The target is a polyketide cyclase/dehydrase and lipid transport protein from Chlamydiota, or possibly one domain of it.

Target sequence: MRIIKHTVETKATPMQIWKLWEDVENWKKWDLEIELSQIDGPFQTGTTGCTKFVGTSLFKTLLTQVEPLKLVVQEAYLSFAKVISYQSMSQVAGKTQVTFQVEICGPLSFFFACMIGRFIRKKIPIEMEEMLKKVEALE

Starting minibinder sequence: QKESIEFYDDGSPEAEAAADLFESLMNSEDPEIGSFFRDLHQNVVLPIYRQALRRRRQARLILELGRSN

Modelled complex:
């Protein structure tokens, strides 16, 4: 079941974006919840790896599909859940369209999704309020 | 630039009841049941949520790269 789909349009080039995606060990530089992220070989289909978020257990990953400058699919293996992450890009009217999608598979996926949906509902209104306060302070 | 975000947001009574049940099990008087569901929350629910936040942070970084082009 799909948890998130996030699409952006950017003037960033496919190569600029690809360099971010393939530099797995440096993801922690822009995502401070990552304690460790690594792969056990080249950035290609079939390469295993692992990720650890701060305060949680390490989990194993697999790059199931790597199409340079186009698509990365990664699976993460958690207790009673497989998480599938899709990252794709295409050219639209001289700009790059980038799409992220995250899916959960497994016997408890509905319960996990409901808990995640509750977090998102509580967190998004707070973030919107904080952004609006910053805008009002500038006026 | 254009941006769209679609989250799983099933605000149905069934989804809220499922989330309430999960939280109730985390707080079970049975220490084995409570421990099992707190572990699932910490080591499954939170990592999935954080993977979704990573995508949001990456999207922001990509938009910033585009502004310097």
């Amino acid at each position: 079941m799909r948890i998130i789909k996030h699409t952006v349009e950017t003037k960033a080039t496919p190569m600029q974006i690809w360099k971010l995606w393939e530099d797995v060990e440096n993801w922690k530089k822009w995502d401070l919840e990552i304690e460790l992220s690594q792969i056990d070989g080249p950035f290609q289909t079939g390469t295993t790896g692992c990720t650890k978020f701060v305060g949680t257990s390490l989990f194993k990953t697999l790059l199931t599909q790597v199409e340079p400058l186009k698509l990365v699919v990664q699976e993460a293996y958690l207790s009673f859940a497989k998480v599938i992450s899709y990252q794709s890009m295409s050219q639209v009217a001289g700009k790059t369209q980038v799409t992220f999608q995250v899916e959960i598979c497994g016997p408890l996926s509905f319960f996990f999704a409901c808990m995640i949906g509750r977090f998102i509902r509580k967190k998004i209104p707070i973030e919107m309020e904080e952004m609006l306060k910053k805008v009002e302070a500038l006026e | 630039q254009k941006e769209s975000i679609e989250f799983y947001d099933d605000g149905s009574p069934e989804a809220e009841a499922a989330a309430d049940l999960f939280e109730s099990l985390m707080n079970s008087e049975d220490p084995e049941i409570g421990s099992f569901f707190r572990d699932l929350h910490q080591n499954v629910v939170l990592p999935i949520y954080r993977q979704a936040l990573r995508r949001r942070r990456q999207a922001r970084l990509i938009l910033e790269l585009g502004r310097s082009n």

All structures and substitution effects described here are inferred from computer predictions, not measured.

## Round 1

The S4T, E6L, D9E variant looks like a wash in predicted affinity. On the binder's strand, S4 and E6 make backbone hydrogen bonds to target T7 and K5, and E6 forms a salt bridge with target R2. T4 and L6 only graze the target, as does E9 in the following loop. The lost bonds carry no evident cost, which the contacts do not explain. The parent sequence, the best design so far, is kept.

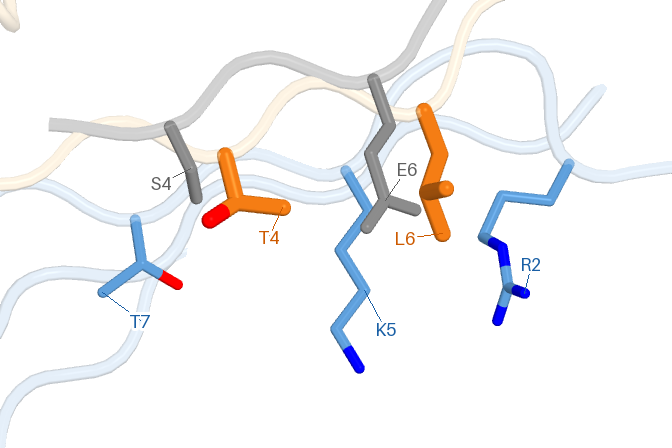
E6L and S4T near target R2, K5 and T7, with old side chains gray, new ones orange and target residues blue. Dashes in these pictures mark polar contacts in a single prediction; the text counts only contacts that most of the models share.

## Round 2

For D9Q, V44M and I62H, predicted affinity declines from the parent sequence, which stays. In the binder's second helix, I62 packs against target T10, I17, V98 and F100. H62 adds a hydrogen bond to target W21 but loses the T10 packing, and may be too polar for these mostly hydrophobic surroundings. M44 extends to target F80 and A81, while Q9 hardly engages.

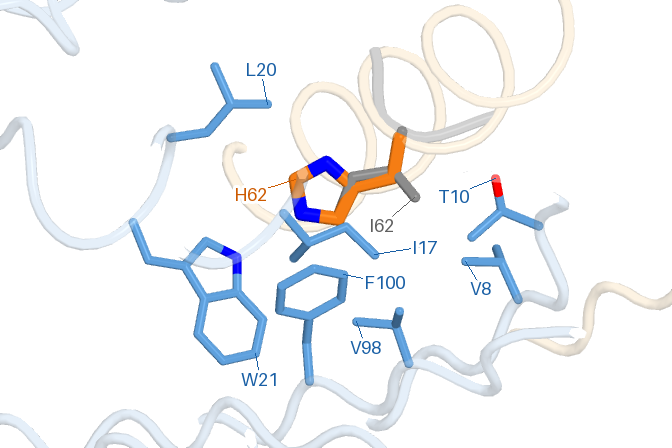
I62H among target T10, I17, W21, V98 and F100.

## Round 3

Once E23M, F36M and L53F are in the sequence, predicted affinity is essentially unchanged. In the first helix, M23 keeps the contact with target M115 but cannot form E23's salt bridge to target R118. M36 lets go of target F80, while F53 finds target E127. These losses and gains may be minor or may cancel, and none is carried forward.

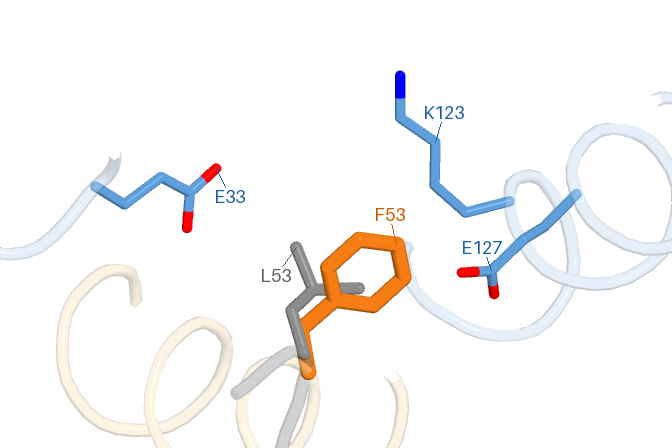
L53F near target E33, K123 and E127.

## Round 4

One would expect the D9F, L21R, R55F variant to bind more tightly than the parent sequence. Loop residue D9 has no stable partner, whereas F9 packs on target I3, A113 and G117. In the second helix, F55 trades arginine's hydrogen bonds to target S85 and Q87 for packing on them, keeps target F100 and adds V102. R21 largely withdraws from target F111. Burying the new rings is a plausible source of the gain, though neither is tested alone. All three substitutions enter the parent sequence.

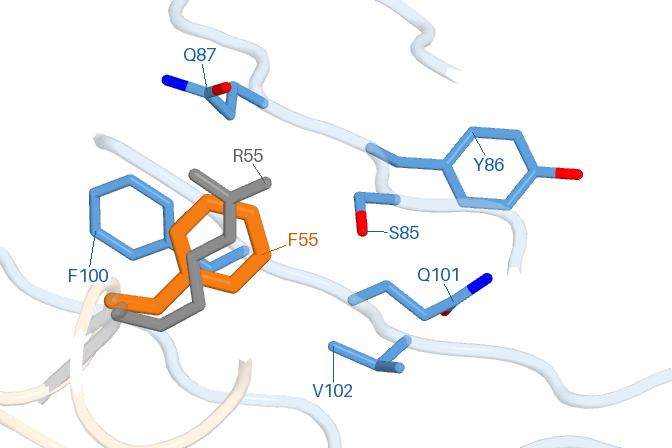
R55F against target S85, Q87, F100 and V102.

## Round 5

With I48Y, A59L and N69T, the predicted verdict is much weaker binding, and the variant is dropped. Binder I48 sits among the hydrophobic target residues L78, V83, I104 and I116. Y48 loses the last two and hydrogen bonds to the backbone of target F80 and A81, suggesting that a long, polar-tipped ring fits this pocket poorly. L59 packs on target V8, F100 and M131, while terminal T69 loosens from target K11.

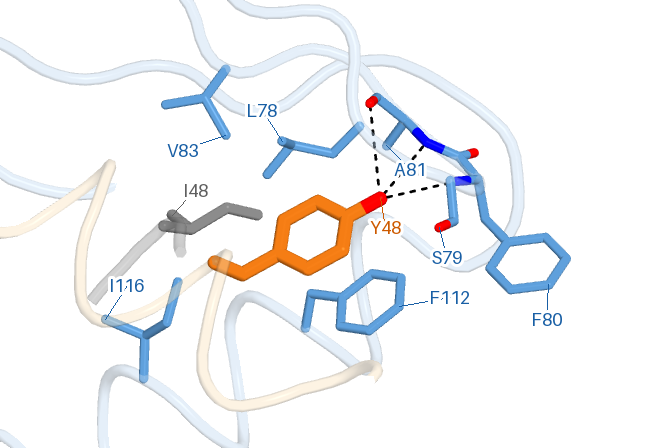
I48Y among target L78, F80, A81, V83 and I116.

## Round 6

With D10V, S24A and R56Q, the binder's predicted affinity for the target rises. Loop residue D10 only brushes target R121, but V10 packs on target G117, I120 and R121, plausibly extending the nonpolar patch begun by F9. Q56 keeps target H6 and gives up M128, and position 24 makes no lasting contact before or after. The three are carried forward together.

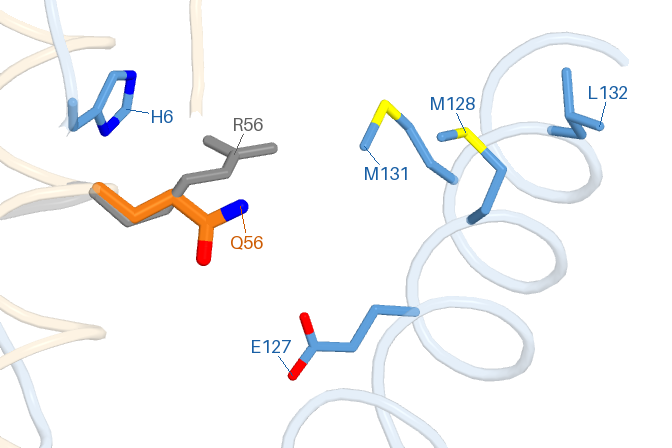
R56Q near target H6, E127 and M128.

## Round 7

The N43F, F55I, R57W variant looks about even with the parent sequence in predicted binding. W57 exchanges salt bridges with target D31 and E33 for broad packing that includes target W30, M128 and M131. However, F43 forfeits the hydrogen bonds to target S57, and the smaller I55 loses target S85, Q87 and V102 while reaching H6. The effects may offset one another, and the parent sequence stands.

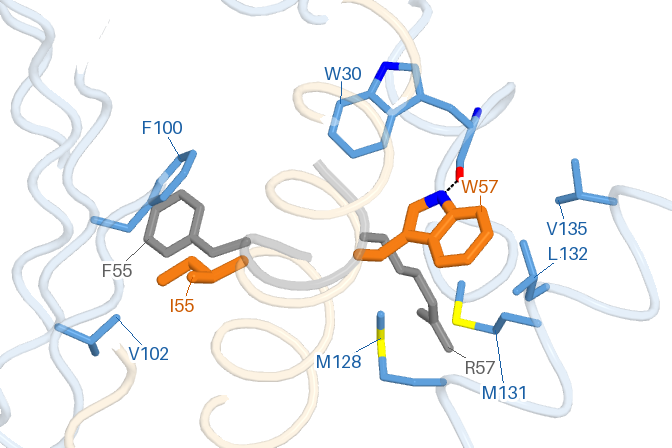
R57W and F55I near target W30, F100, V102, M128 and M131.

## Round 8

For S4N, R57Y and Q58V, predicted affinity shows no real departure from the parent sequence, and none is retained. N4 preserves the backbone bond to target T7, which needs no particular side chain. Y57 replaces the salt bridges with packing on target W30, D31 and M131, again suggesting that this position tolerates a ring. V58 still touches target W30 and F100 but cannot hydrogen bond to W21.

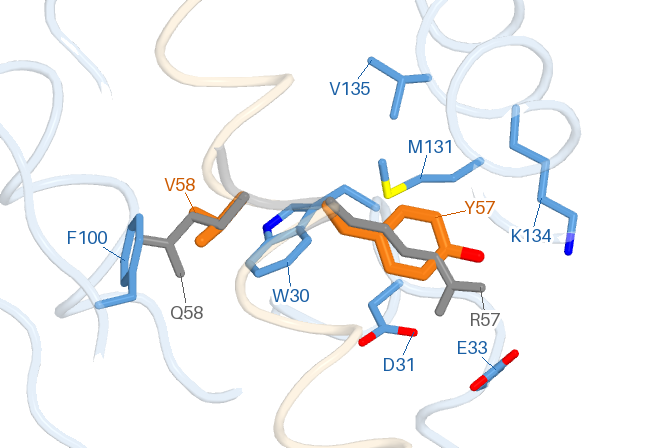
R57Y and Q58V near target W30, D31, F100 and M131.

## Round 9

Once A18S, P47L and L53G are introduced, predicted affinity is lower, so the parent sequence remains. Binder P47 rests on target T56 and F59. L47 adds target F53 and L78, but nearby binder N43 loses its bond to the backbone of target S57. S18 keeps alanine's neighbors, target F110, F111 and C114, and position 53 stays out of contact. Removing proline and introducing glycine may alter the helix, an effect that extra packing need not repay.

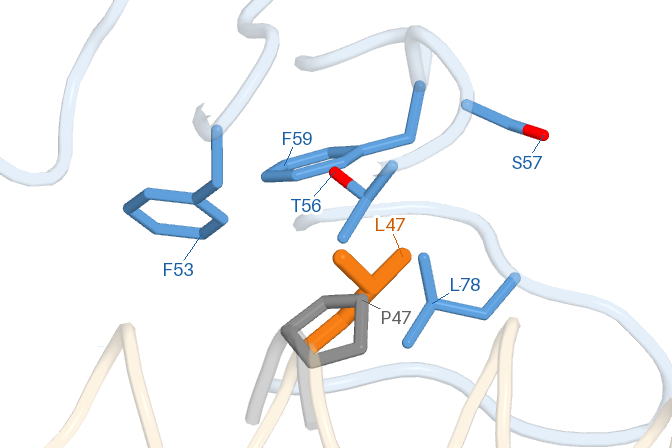
P47L against target F53, T56, F59 and L78.

## Round 10

One would expect the A15E, Q42R, L53T variant to bind about as tightly as the parent sequence. R42 loses glutamine's hydrogen bond to the backbone of target G55, which thus appears dispensable. E15 touches target C114 as alanine does, and T53 only skims target I124 and E127. The variant is set aside.

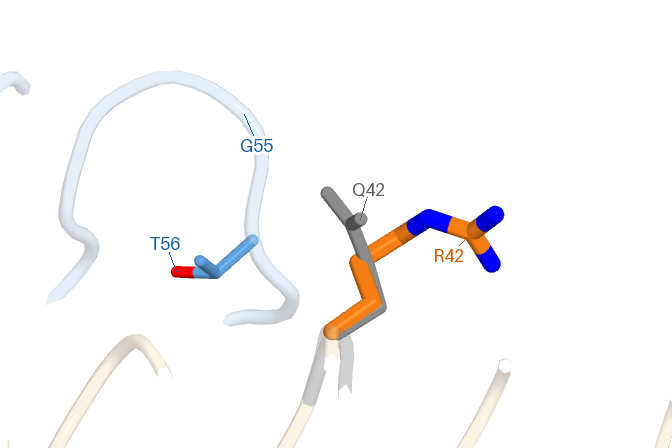
Q42R beside target G55 and T56.

## Round 11

With G11E, Q42H and P47S, the prediction is for worsened binding, and the parent sequence is kept. H42 retains the bond to target G55, and E11 settles against target R121, although binder F9 and V10 lose some packing. S47 leaves target T56 and F59 for F53. Proline's shape may matter here, since both a larger and a smaller replacement accompany a decline.

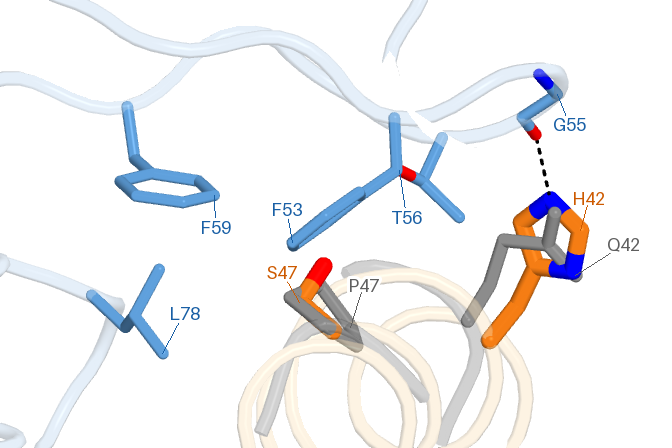
P47S and Q42H near target F53, G55, T56 and F59.

## Round 12

With F7Y, A52V and R57K, predicted affinity goes up. V52 keeps alanine's contact with target I4 and reaches V102, perhaps filling spare hydrophobic space. K57 retains the salt bridge to target D31, loses that to E33 and packs on target W30. On the strand, Y7 holds target I4 and I120 but not I124. Their separate contributions are unknown, and all three join the parent sequence.

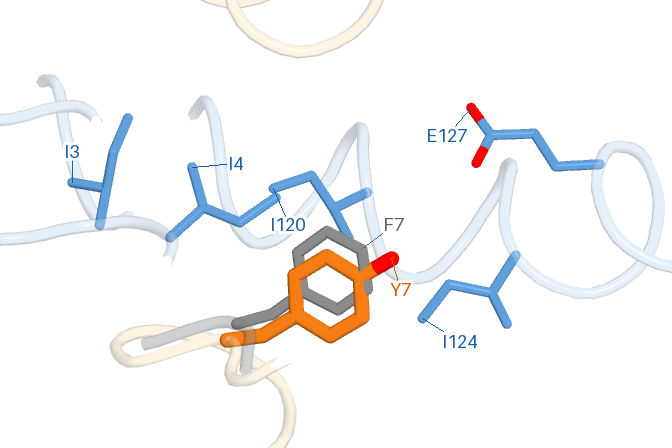
F7Y near target I4, I120 and I124.

## Round 13

The S4Y, A18N, A59L variant looks like a draw in predicted affinity and is not adopted. Y4 keeps the backbone bond to target T7, and N18 keeps target F110, F111 and C114. L59 turns alanine's glancing contacts into packing on target H6, V8, V98 and F100. Its tolerance here suggests that the large drop in round 5 owes more to I48Y or N69T.

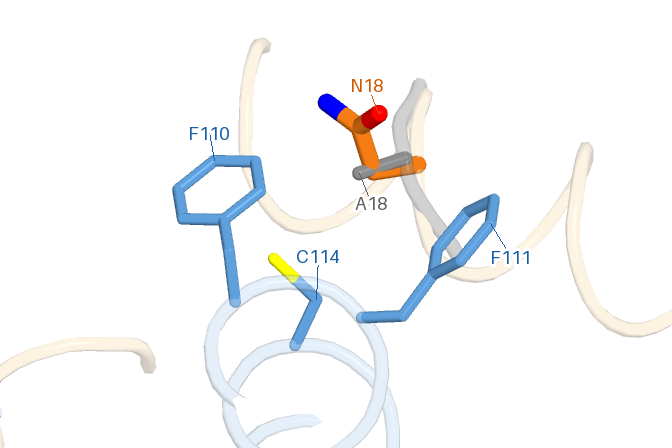
A18N against target F110, F111 and C114.

## Round 14

For F9D, Q42E and I48V, predicted affinity falls below that of the parent sequence, which is retained. D9 abandons phenylalanine's packing on target M1, I3, F110, A113 and C114. V48 keeps target I116 but loses L78, V83 and I104, and E42 loses the bond to target G55. Reduced hydrophobic burial at binder positions 9 and 48 is a likely cause.

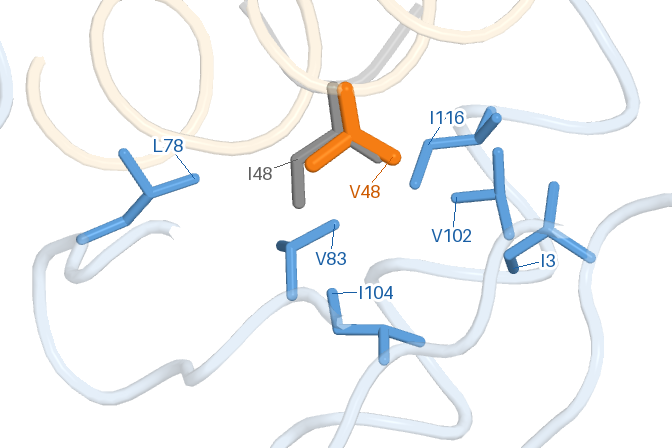
I48V among target L78, V83, I104 and I116.

## Round 15

Once A15V, A19I and N69Q are in place, binding is predicted to be weaker, and they are discarded. Q69 still hydrogen bonds to target Q16, but no longer to the backbone of target K11. V15 stays on target C114, and I19 spreads from target R118 to C114 and M115. Binder F9 shifts off target M1, F110 and C114 toward G117 and I120, so the bulkier first helix may be crowding it.

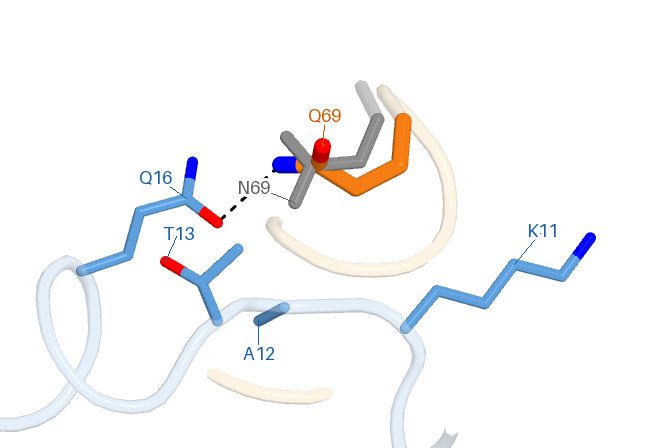
N69Q near target K11 and Q16.

## Round 16

One would expect the F22N, I48L, L61F variant to bind more weakly than the parent sequence, which stays. L48 keeps target V83 and I116 and gains F112, but loses L78 and I104, suggesting that branching matters as well as size. Polar N22 trades target F112 for F111, remaining in a hydrophobic patch. F61 touches target L20 and W30 as leucine does.

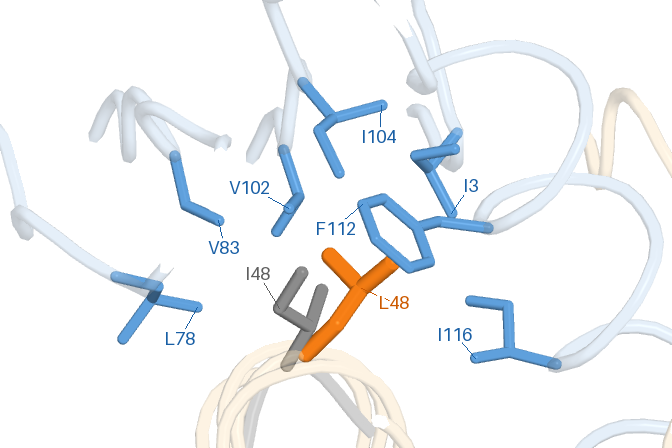
I48L among target L78, V83, I104, F112 and I116.

## What the predictions favor

The best design is the round 12 variant, predicted to bind far better than the start, with a confidently modelled interface.

Final sequence: QKESIEYYFVGSPEAEAAADRFEALMNSEDPEIGSFFRDLHQNVVLPIYRQVLRFQKQARLILELGRSN

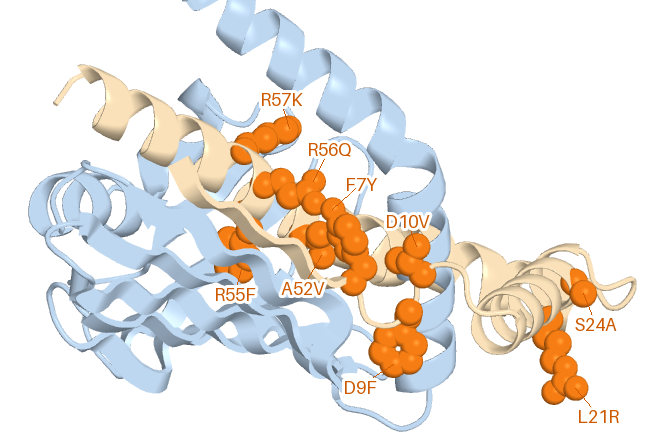
The final complex, with the target pale blue, the binder pale orange and side chains that differ from the start as orange spheres.

The predictions favor a binder strand that pairs with the target through its backbone, followed by hydrophobic loop residues, F9 and V10, against the target helix from F110 to R121. On the first helix, E16, D20 and E23 complement target R118, and F22 covers target F112 and M115. On the second, the favored design has P47 against the target's loop at T56, I48 in the hydrophobic pocket, V52 and F55 near target V102, and aliphatic I62 against target I17 and V98. Binder positions 4, 53 and 57 appear more permissive.

Because substitutions come in groups, the cautions are inferences. The predictions argue against replacing P47, I48 or N69, placing polar residues at binder positions 9, 22 or 62, and enlarging A15 and A19 together. They favor nonpolar side chains that fit the available space over those that simply touch more of the target.